User: The target is an NlpC/P60 domain-containing protein, with this sequence: MTDWSNRFIGIPYEQFGRSEIGVDCWGLACIVYSEELNITLPEYLGEGARGENAEIAALVAGEAASPLWVPVTGPAVAFDIAVFKRGRWDAHVGIVIQHGLMLHVAAGDCAKVETYAKGLWKTRLTGVYRHVELIRLAAQ

The starting minibinder is: QDEEEFLDEQEDIINNLEAYLIENDFELDEDNEEKFKKIDKYWDDYDEDDFENQKKNLEMILEILEELVEKYEAAA

The two are predicted to dock like this:
């Protein structure tokens, strides 16, 4: 494992959670980016009226369309965001550790490291995105 | 109305079955991968303005997922 991901393993899933005591999939990304990169990701503050998948999908769609993220066409690198379908929604994300391996959390579980290079997560993958701050720093 | 409730209920069932397979590390083979591609195709065809289209696509997706769950449980 990479040393940065180990400290987040075991954080329990919490619907709309944004703290170390509980996170949803996006909340985990927020905590990782804040703690490891000192980058503040936009928190989702929606009402939850449509159900969790629809609300997360709206957040993911808004972020994917924003100038903050660039689609990745080559191998994924640490801190890239992998996006996955749940039903008809792009409603799950994981933080890439290395190509094919992610830190993520799903309902009923705790944050853990899991491959997305095989199994059902591979079939659900819809895109990988890199934050523009990571691109800018790498170009220095 | 009754149509919206029906669609919501069907989509909830579909989402639960898919989550069940993911959470149980359902093993992919060539047949299962083709079935997930068909599911994705039905979602691509899903027209939010056409109830009969919605009903048909949800029924096809549910049928495929039920087959996948039966296959998983028979192998477990």
């Amino acid at each position: 494992m990479t040393d940065w991901s180990n400290r987040f393993i075991g954080i329990p899933y919490e619907q709309f959670g944004r703290s170390e005591i509980g996170v949803d999939c996006w909340g985990l990304a927020c905590i990782v980016y804040s703690e490891e990169l000192n980058i503040t990701l936009p928190e989702y503050l929606g009402e939850g009226a449509r159900g969790e998948n629809a609300e997360i999908a709206a957040l993911v769609a808004g972020e994917a369309a924003s100038p903050l993220w660039v689609p990745v066409t080559g191998p994924a690198v640490a801190f890239d965001i992998a996006v996955f379908k749940r039903g008809r929604w792009d409603a799950h994300v994981g933080i890439v550790i290395q190509h094919g391996l992610m830190l993520h959390v799903a309902a009923g579980d705790c944050a853990k490291v899991e491959t997305y290079a095989k199994g059902l997560w591979k079939t659900r993958l819809t895109g990988v995105y890199r934050h523009v701050e990571l691109i800018r720093l790498a170009a220095q | 109305q009754d149509e919206e409730e029906f669609l919501d209920e069907q989509e909830d069932i579909i989402n639960n079955l898919e989550a069940y397979l993911i959470e149980n590390d359902f093993e992919l083979d060539e047949d299962n991968e083709e079935k997930f591609k068909k599911i994705d195709k039905y979602w691509d065809d899903y027209d939010e303005d056409d109830f009969e289209n919605q009903k048909k696509n949800l029924e096809m997706i549910l049928e495929i997922l039920e087959e996948l769950v039966e296959k998983y449980e028979a192998a477990a």

Where do they meet?

Reply: The binder's first two helices and nearby loops cover two neighbouring patches of the target. One spans a strand and loop at Arg86, Gly87 and Arg88. The other runs from Gly119 into a helix bearing Leu120, Trp121, Thr123 and Arg124. The structures and binding effects described here may be plausible, but all are computed rather than measured.

User: Each round makes swaps in the template, the best binder so far. What does Leu28 to Thr do?

Reply: It is predicted to be very harmful. Leu28, in a binder loop, rests against the target's Gly119, Leu120 and Thr123, while the variant has no reliable pose. Threonine is shorter and polar, so it probably covers this greasy patch poorly.

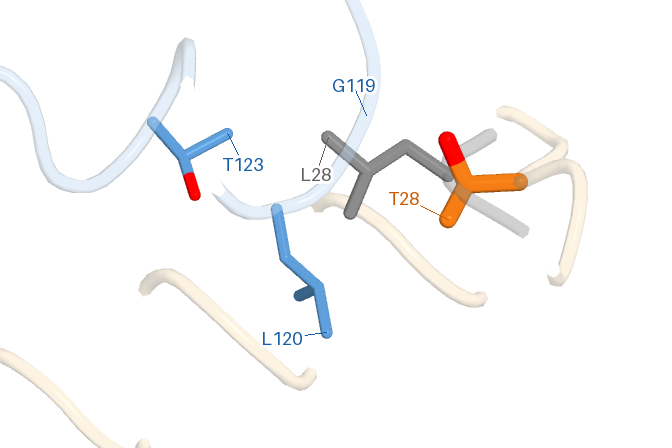
Leu28 to Thr near target Gly119, Leu120 and Thr123, with the old side chain gray, the new one orange and target residues blue. Only one of the repeated predictions is pictured each time, with dashes for its possible hydrogen bonds; only those that persist from model to model count as bonds in the text.

User: What about Glu18 to Asn with Trp43 to Asp?

Reply: The binder is far less likely to bind, by the model, and cannot be placed confidently. Glu18 in the first helix hydrogen-bonds to the target's Gly87 backbone and pairs with Arg124; Trp43 in the second lies against Gly87 and Arg88. Losing either the charge or the broad ring could be responsible.

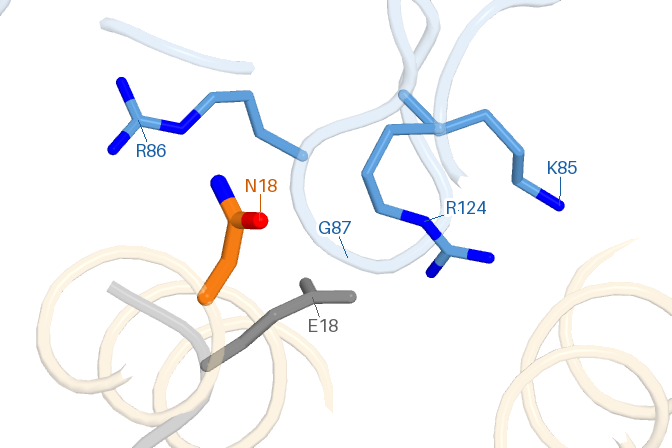
Glu18 to Asn, overlaid on the earlier pose, near target Lys85, Arg86, Gly87 and Arg124.

User: And Glu11 to Asp with Asp40 to Glu?

Reply: The modelled interaction gets weaker, and the pose becomes uncertain. These helix residues form salt bridges with the target's Arg88 and Arg124, respectively. Both swaps keep the charge, so reach may matter at one or both positions.

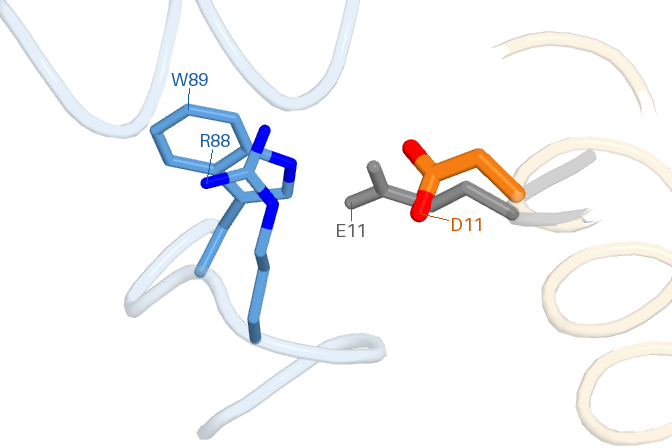
Glu11 to Asp, overlaid on the earlier pose, near target Arg88 and Trp89.

User: How does Leu28 to Pro fare?

Reply: It is predicted to be harmless, though no gain, so leucine stays. Proline still meets the target's Gly119 and Leu120. It lets go of Thr123, but binder Phe36 picks up that residue and Arg124. A compact nonpolar ring apparently serves here.

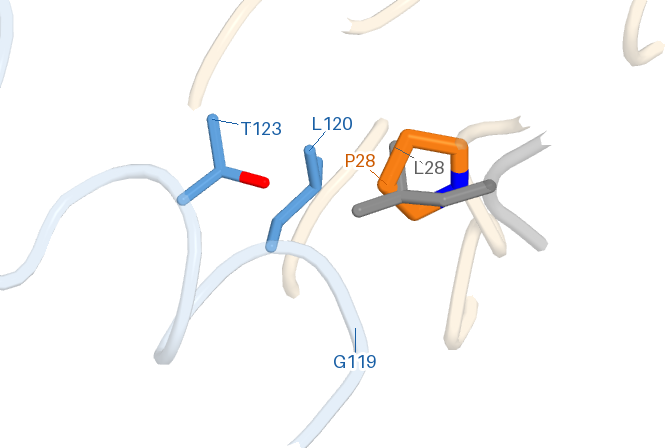
Leu28 to Pro near target Gly119, Leu120 and Thr123.

User: Glu23 to Asp?

Reply: The modelled interaction is about the same, and the template stands. Glu23, in the first helix, only grazes the target's Ala107, so little seems lost when the shorter aspartate makes no lasting contact.

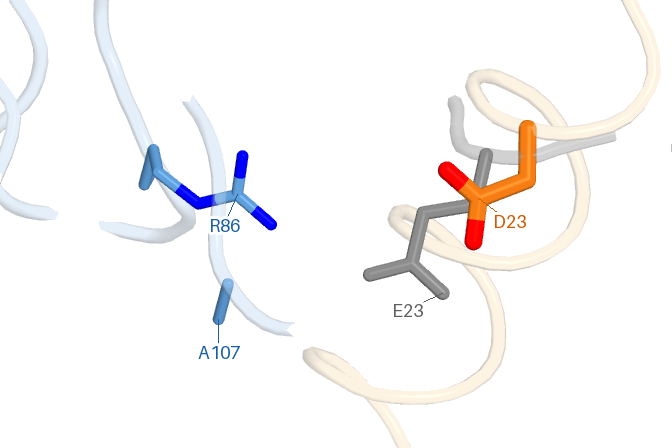
Glu23 to Asp near target Arg86 and Ala107.

User: What happens with Ile22 to Leu?

Reply: This is expected to be a stronger binder, and it becomes the template. Leucine keeps this helix position's contacts with the target's Leu120 and Trp121 and adds Arg86. Binder Glu18 trades its Arg124 salt bridge for pairing and packing with Arg86, while binder Phe26 eases off Leu120. Branching farther from the backbone may let leucine span both patches.

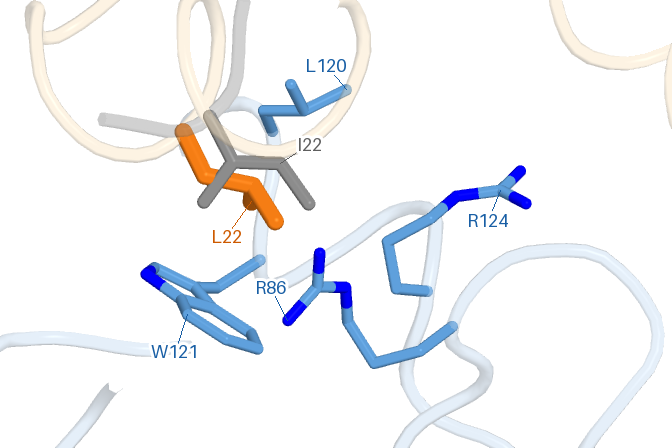
Ile22 to Leu near target Arg86, Leu120, Trp121 and Arg124.

User: And next door, Leu21 to Phe?

Reply: By the model, binding is much less likely, with no dependable pose. Leu21 only brushes the target's Leu120, so lost contacts hardly explain it. The larger ring might crowd the interface or disturb the binder's own packing.

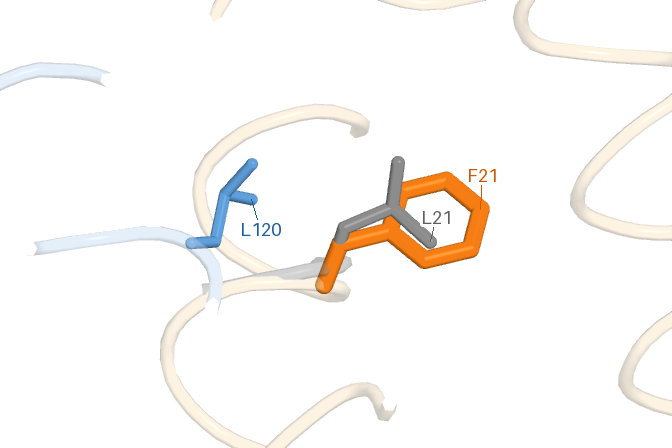
Leu21 to Phe near target Leu120.

User: What of Glu18 to Asp with Leu22 to Trp?

Reply: The pair is predicted to be severely harmful, leaving the pose unresolved. Aspartate may fall short of the target's Arg86 and Gly87, which Glu18 reaches. Tryptophan may overfill Leu22's space against Arg86, Leu120 and Trp121. The effects cannot be separated.

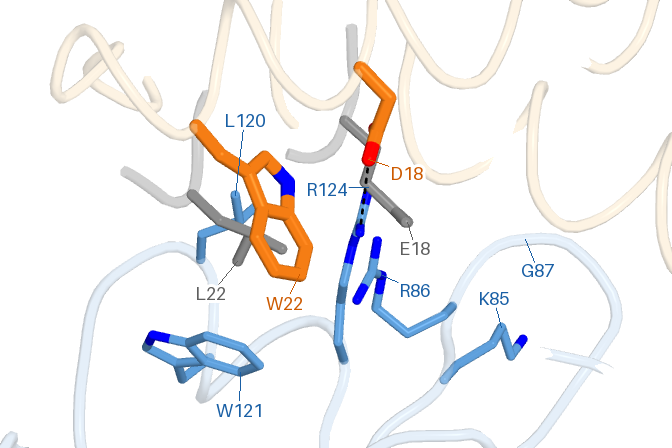
Leu22 to Trp and Glu18 to Asp near target Lys85, Arg86, Gly87, Leu120, Trp121 and Arg124.

User: Glu18 to Trp on its own?

Reply: The modelled interaction gets far weaker, and no convincing pose emerges. A bulky neutral ring cannot reproduce the salt bridge to the target's Arg86 and probably forfeits the Gly87 hydrogen bond. This lone swap shows that position 18 is itself sensitive.

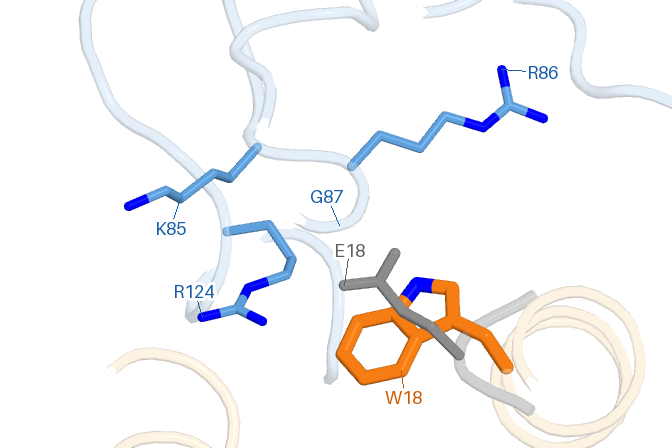
Glu18 to Trp near target Lys85, Arg86, Gly87 and Arg124.

User: How about Leu28 to Phe?

Reply: Expect a weaker binder. In this template Leu28 touches the target's Gly119 and Thr123; phenylalanine adds Leu120, and binder Glu18 regains Arg124. Those gains don't explain the decline. Taken with threonine and proline, it suggests a preference for modestly sized nonpolar side chains.

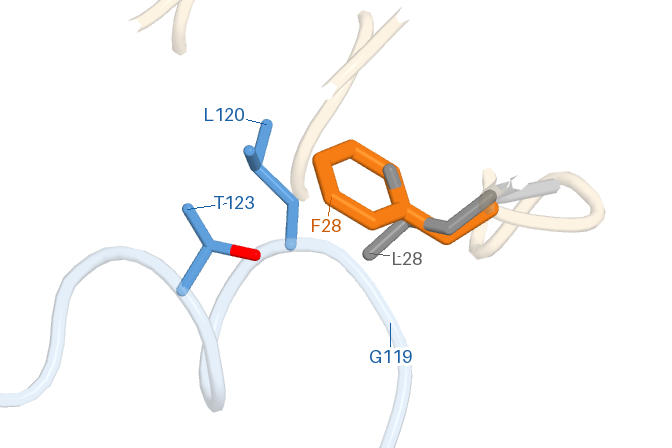
Leu28 to Phe near target Gly119, Leu120 and Thr123.

User: Asp47 to Glu?

Reply: The predicted effect is neutral, so the swap is not kept. Neither acid makes a persistent target contact from this loop, and the charge is unchanged.

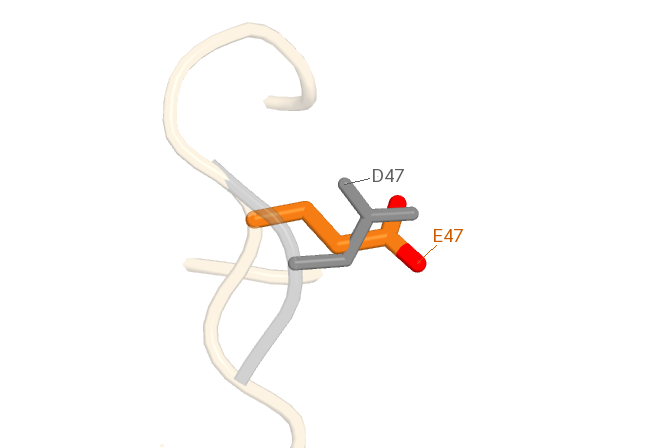
Asp47 to Glu, with no target residue close enough to draw.

User: And Glu18 to Asn with Phe36 to Leu?

Reply: A much weaker binder is expected, with no trustworthy pose. Asparagine lacks the charge Glu18 offers the target's Arg86, and leucine shrinks the second helix's Phe36, which leans on target Leu120. Every variant replacing Glu18 so far fares badly, so Phe36's own importance stays unclear.

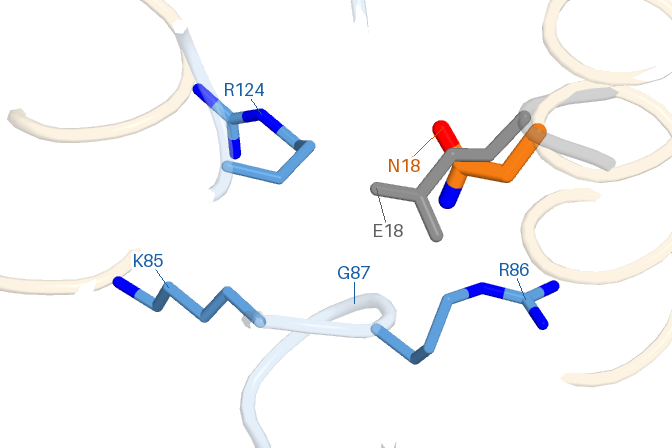
Glu18 to Asn, overlaid on the earlier pose, near target Lys85, Arg86, Gly87 and Arg124.

User: What does Glu23 to Lys do?

Reply: It makes the binder more likely to bind, by the model, and joins the template. Where glutamate skims the target's Ala107, lysine hydrogen-bonds to the Gly108 backbone. Its long arm and amine can donate to a backbone carbonyl, which neither acid tried here can, and that may explain the gain.

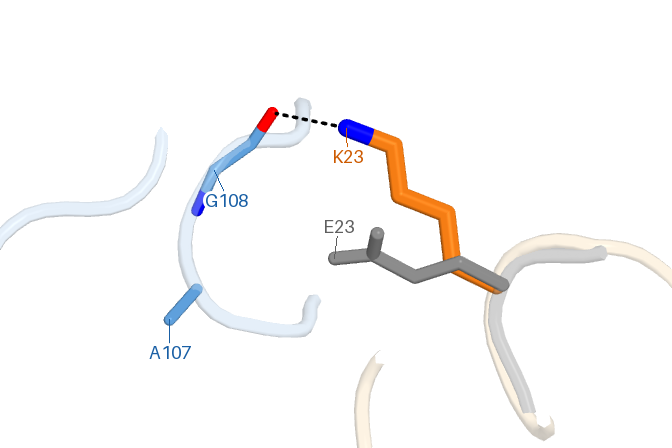
Glu23 to Lys near target Ala107 and Gly108.

User: Leu22 to Met with Phe26 to Val?

Reply: Together they are predicted to be harmful. Methionine keeps the target's Leu120 and Trp121 but trades Arg86 for Arg124. Valine settles against Leu120, which the loop's Phe26 only skims. Binder Asn15 and Glu18 also lose their hold on Arg86, a plausible cause, though neither swap can be singled out.

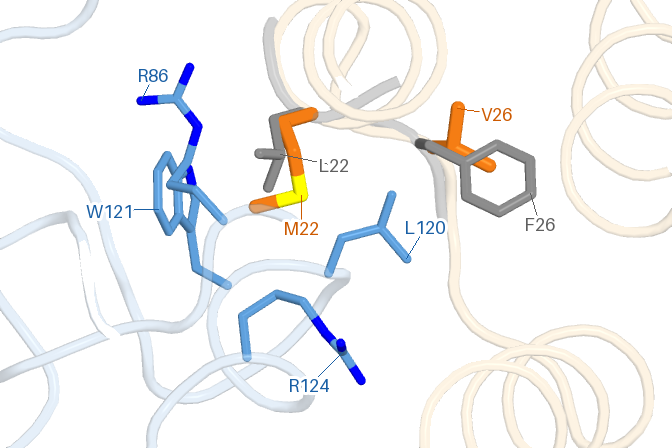
Leu22 to Met and Phe26 to Val near target Arg86, Leu120, Trp121 and Arg124.

User: What about Asn15 to Asp with Leu21 to Tyr?

Reply: The modelled interaction weakens sharply. In the first helix, Asp15 keeps a backbone hydrogen bond with the target's Arg86, adds a salt bridge to it and hydrogen-bonds to Asn53. Tyr21, like leucine, hardly meets Leu120. Meanwhile binder Glu18 stops packing against Arg86, and binder Asp40 loses its bridge to target Lys85. Given the phenylalanine result, the ring at 21 is a suspect, but unproven.

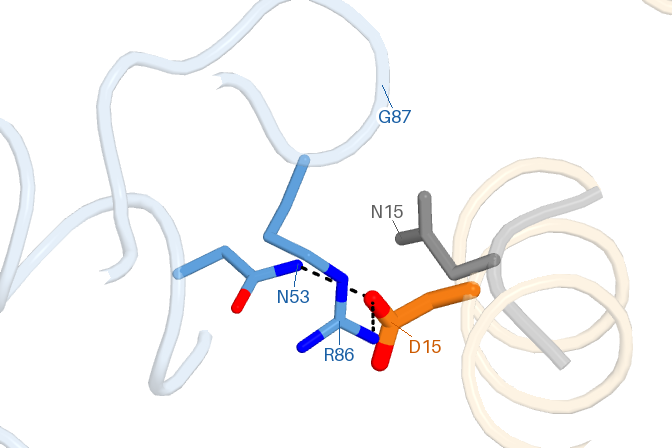
Asn15 to Asp near target Asn53, Arg86 and Gly87.

User: Phe26 to Arg with Tyr46 to Asp?

Reply: This variant is far less likely to bind, by the model, and finds no clear pose. Phe26 lies only lightly on the target's Gly119 and Leu120, whereas Tyr46, in a later loop, presses against Arg88. Removing that aromatic cover could be costly, although the new arginine may contribute.

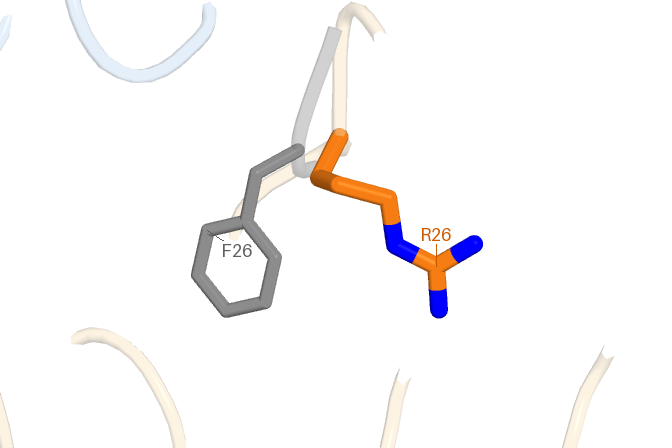
Phe26 to Arg, with no target residue close enough to draw.

User: And Asp25 to Leu with Phe26 to Lys?

Reply: The pair is predicted to be helpful, and both swaps enter the template. Asp25 has no stable contact, while leucine just reaches the target's Leu120. Lys26 exchanges phenylalanine's glancing contacts for a salt bridge with target Glu114, despite the like-charged Lys112 nearby. Binder Asn15 gains hydrogen bonds to Asn53 and Arg86, while binder Glu11 stops packing against Arg88 and Lys23 loses Gly108. A less acidic loop may suit Glu114, but neither swap earns the credit alone.

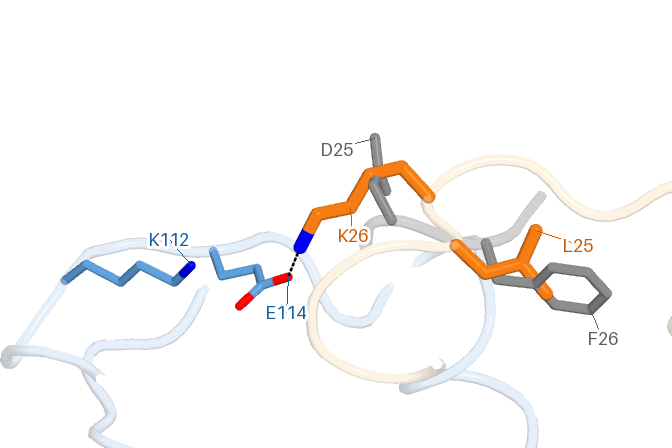
Phe26 to Lys and Asp25 to Leu near target Lys112 and Glu114.

User: Tyr42 to Leu?

Reply: The binder is about as likely to bind as before, by the model, and tyrosine stays. Neither side chain engages the target consistently from this spot on the second helix.

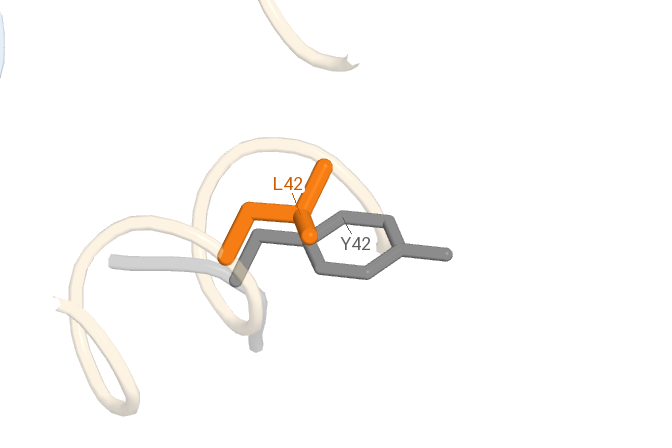
Tyr42 to Leu, with no target residue close enough to draw.

User: What about Asp49 to Ala?

Reply: It is predicted to be harmless, without improving the template. Neither residue holds on to the target from this loop position. Binder Asp47 takes over Glu48's salt bridge to target Arg88, so neighbouring acids seem able to cover for each other.

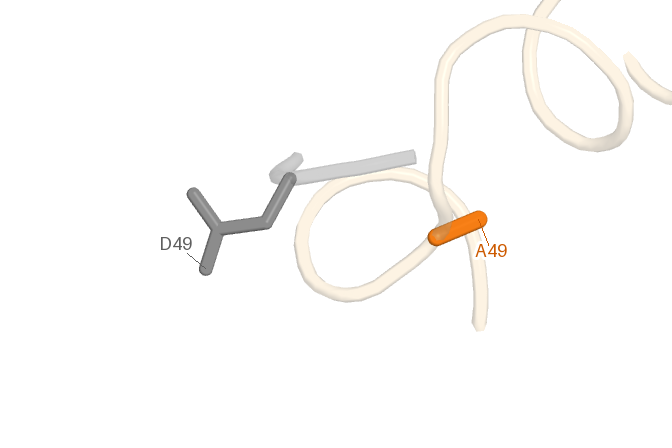
Asp49 to Ala, with the old binder overlaid on the new pose and no target residue close enough to draw.

User: Which design comes out best overall?

Reply: The template carrying Ile22 to Leu, Glu23 to Lys, Asp25 to Leu and Phe26 to Lys. It is expected to be a much stronger binder than the start, and its modelled interface is confident.

Its sequence is: QDEEEFLDEQEDIINNLEAYLLKNLKELDEDNEEKFKKIDKYWDDYDEDDFENQKKNLEMILEILEELVEKYEAAA

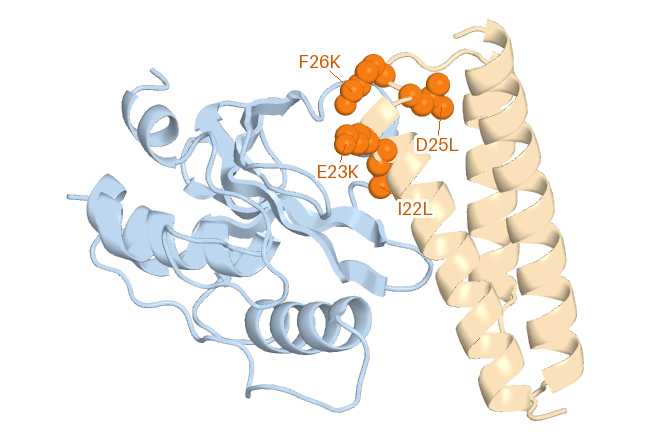
The final complex, with the target pale blue, the binder pale orange and side chains that differ from the start as orange spheres.

User: So what does this target want from a binder?

Reply: The predictions favor a fitted nonpolar centre surrounded by complementary charges. Binder Leu22 spans the target's Arg86, Leu120 and Trp121, with Leu28 and Phe36 also covering Leu120. Leucine does best of the residues tried at 22, and leucine or proline suits 28.

Along the target's basic stretch, they favor glutamate at binder position 18, reaching Arg86 and the Gly87 backbone, with Asn15 hydrogen-bonding alongside. Target Arg88 takes aromatic cover from Trp43 and Tyr46 and salt bridges from Glu11 and Glu48, while binder Asp40 pairs with Lys85 and Arg124. Support for these, apart from Glu18, comes from modelled contacts or paired swaps.

At the edge, binder Lys26 meets target Glu114 and binder Glu27 meets Lys118. Leu25 is favored together with Lys26, and lysine is favored at 23, although its hydrogen bond does not persist. Binder positions 42, 47 and 49 tolerate the swaps tried.

The predictions argue against replacing Glu18, putting aromatic rings at 21, or using threonine or phenylalanine at 28. More tentatively, they discourage stripping the rings from 43 and 46 or changing the reach of the acids at 11 and 40.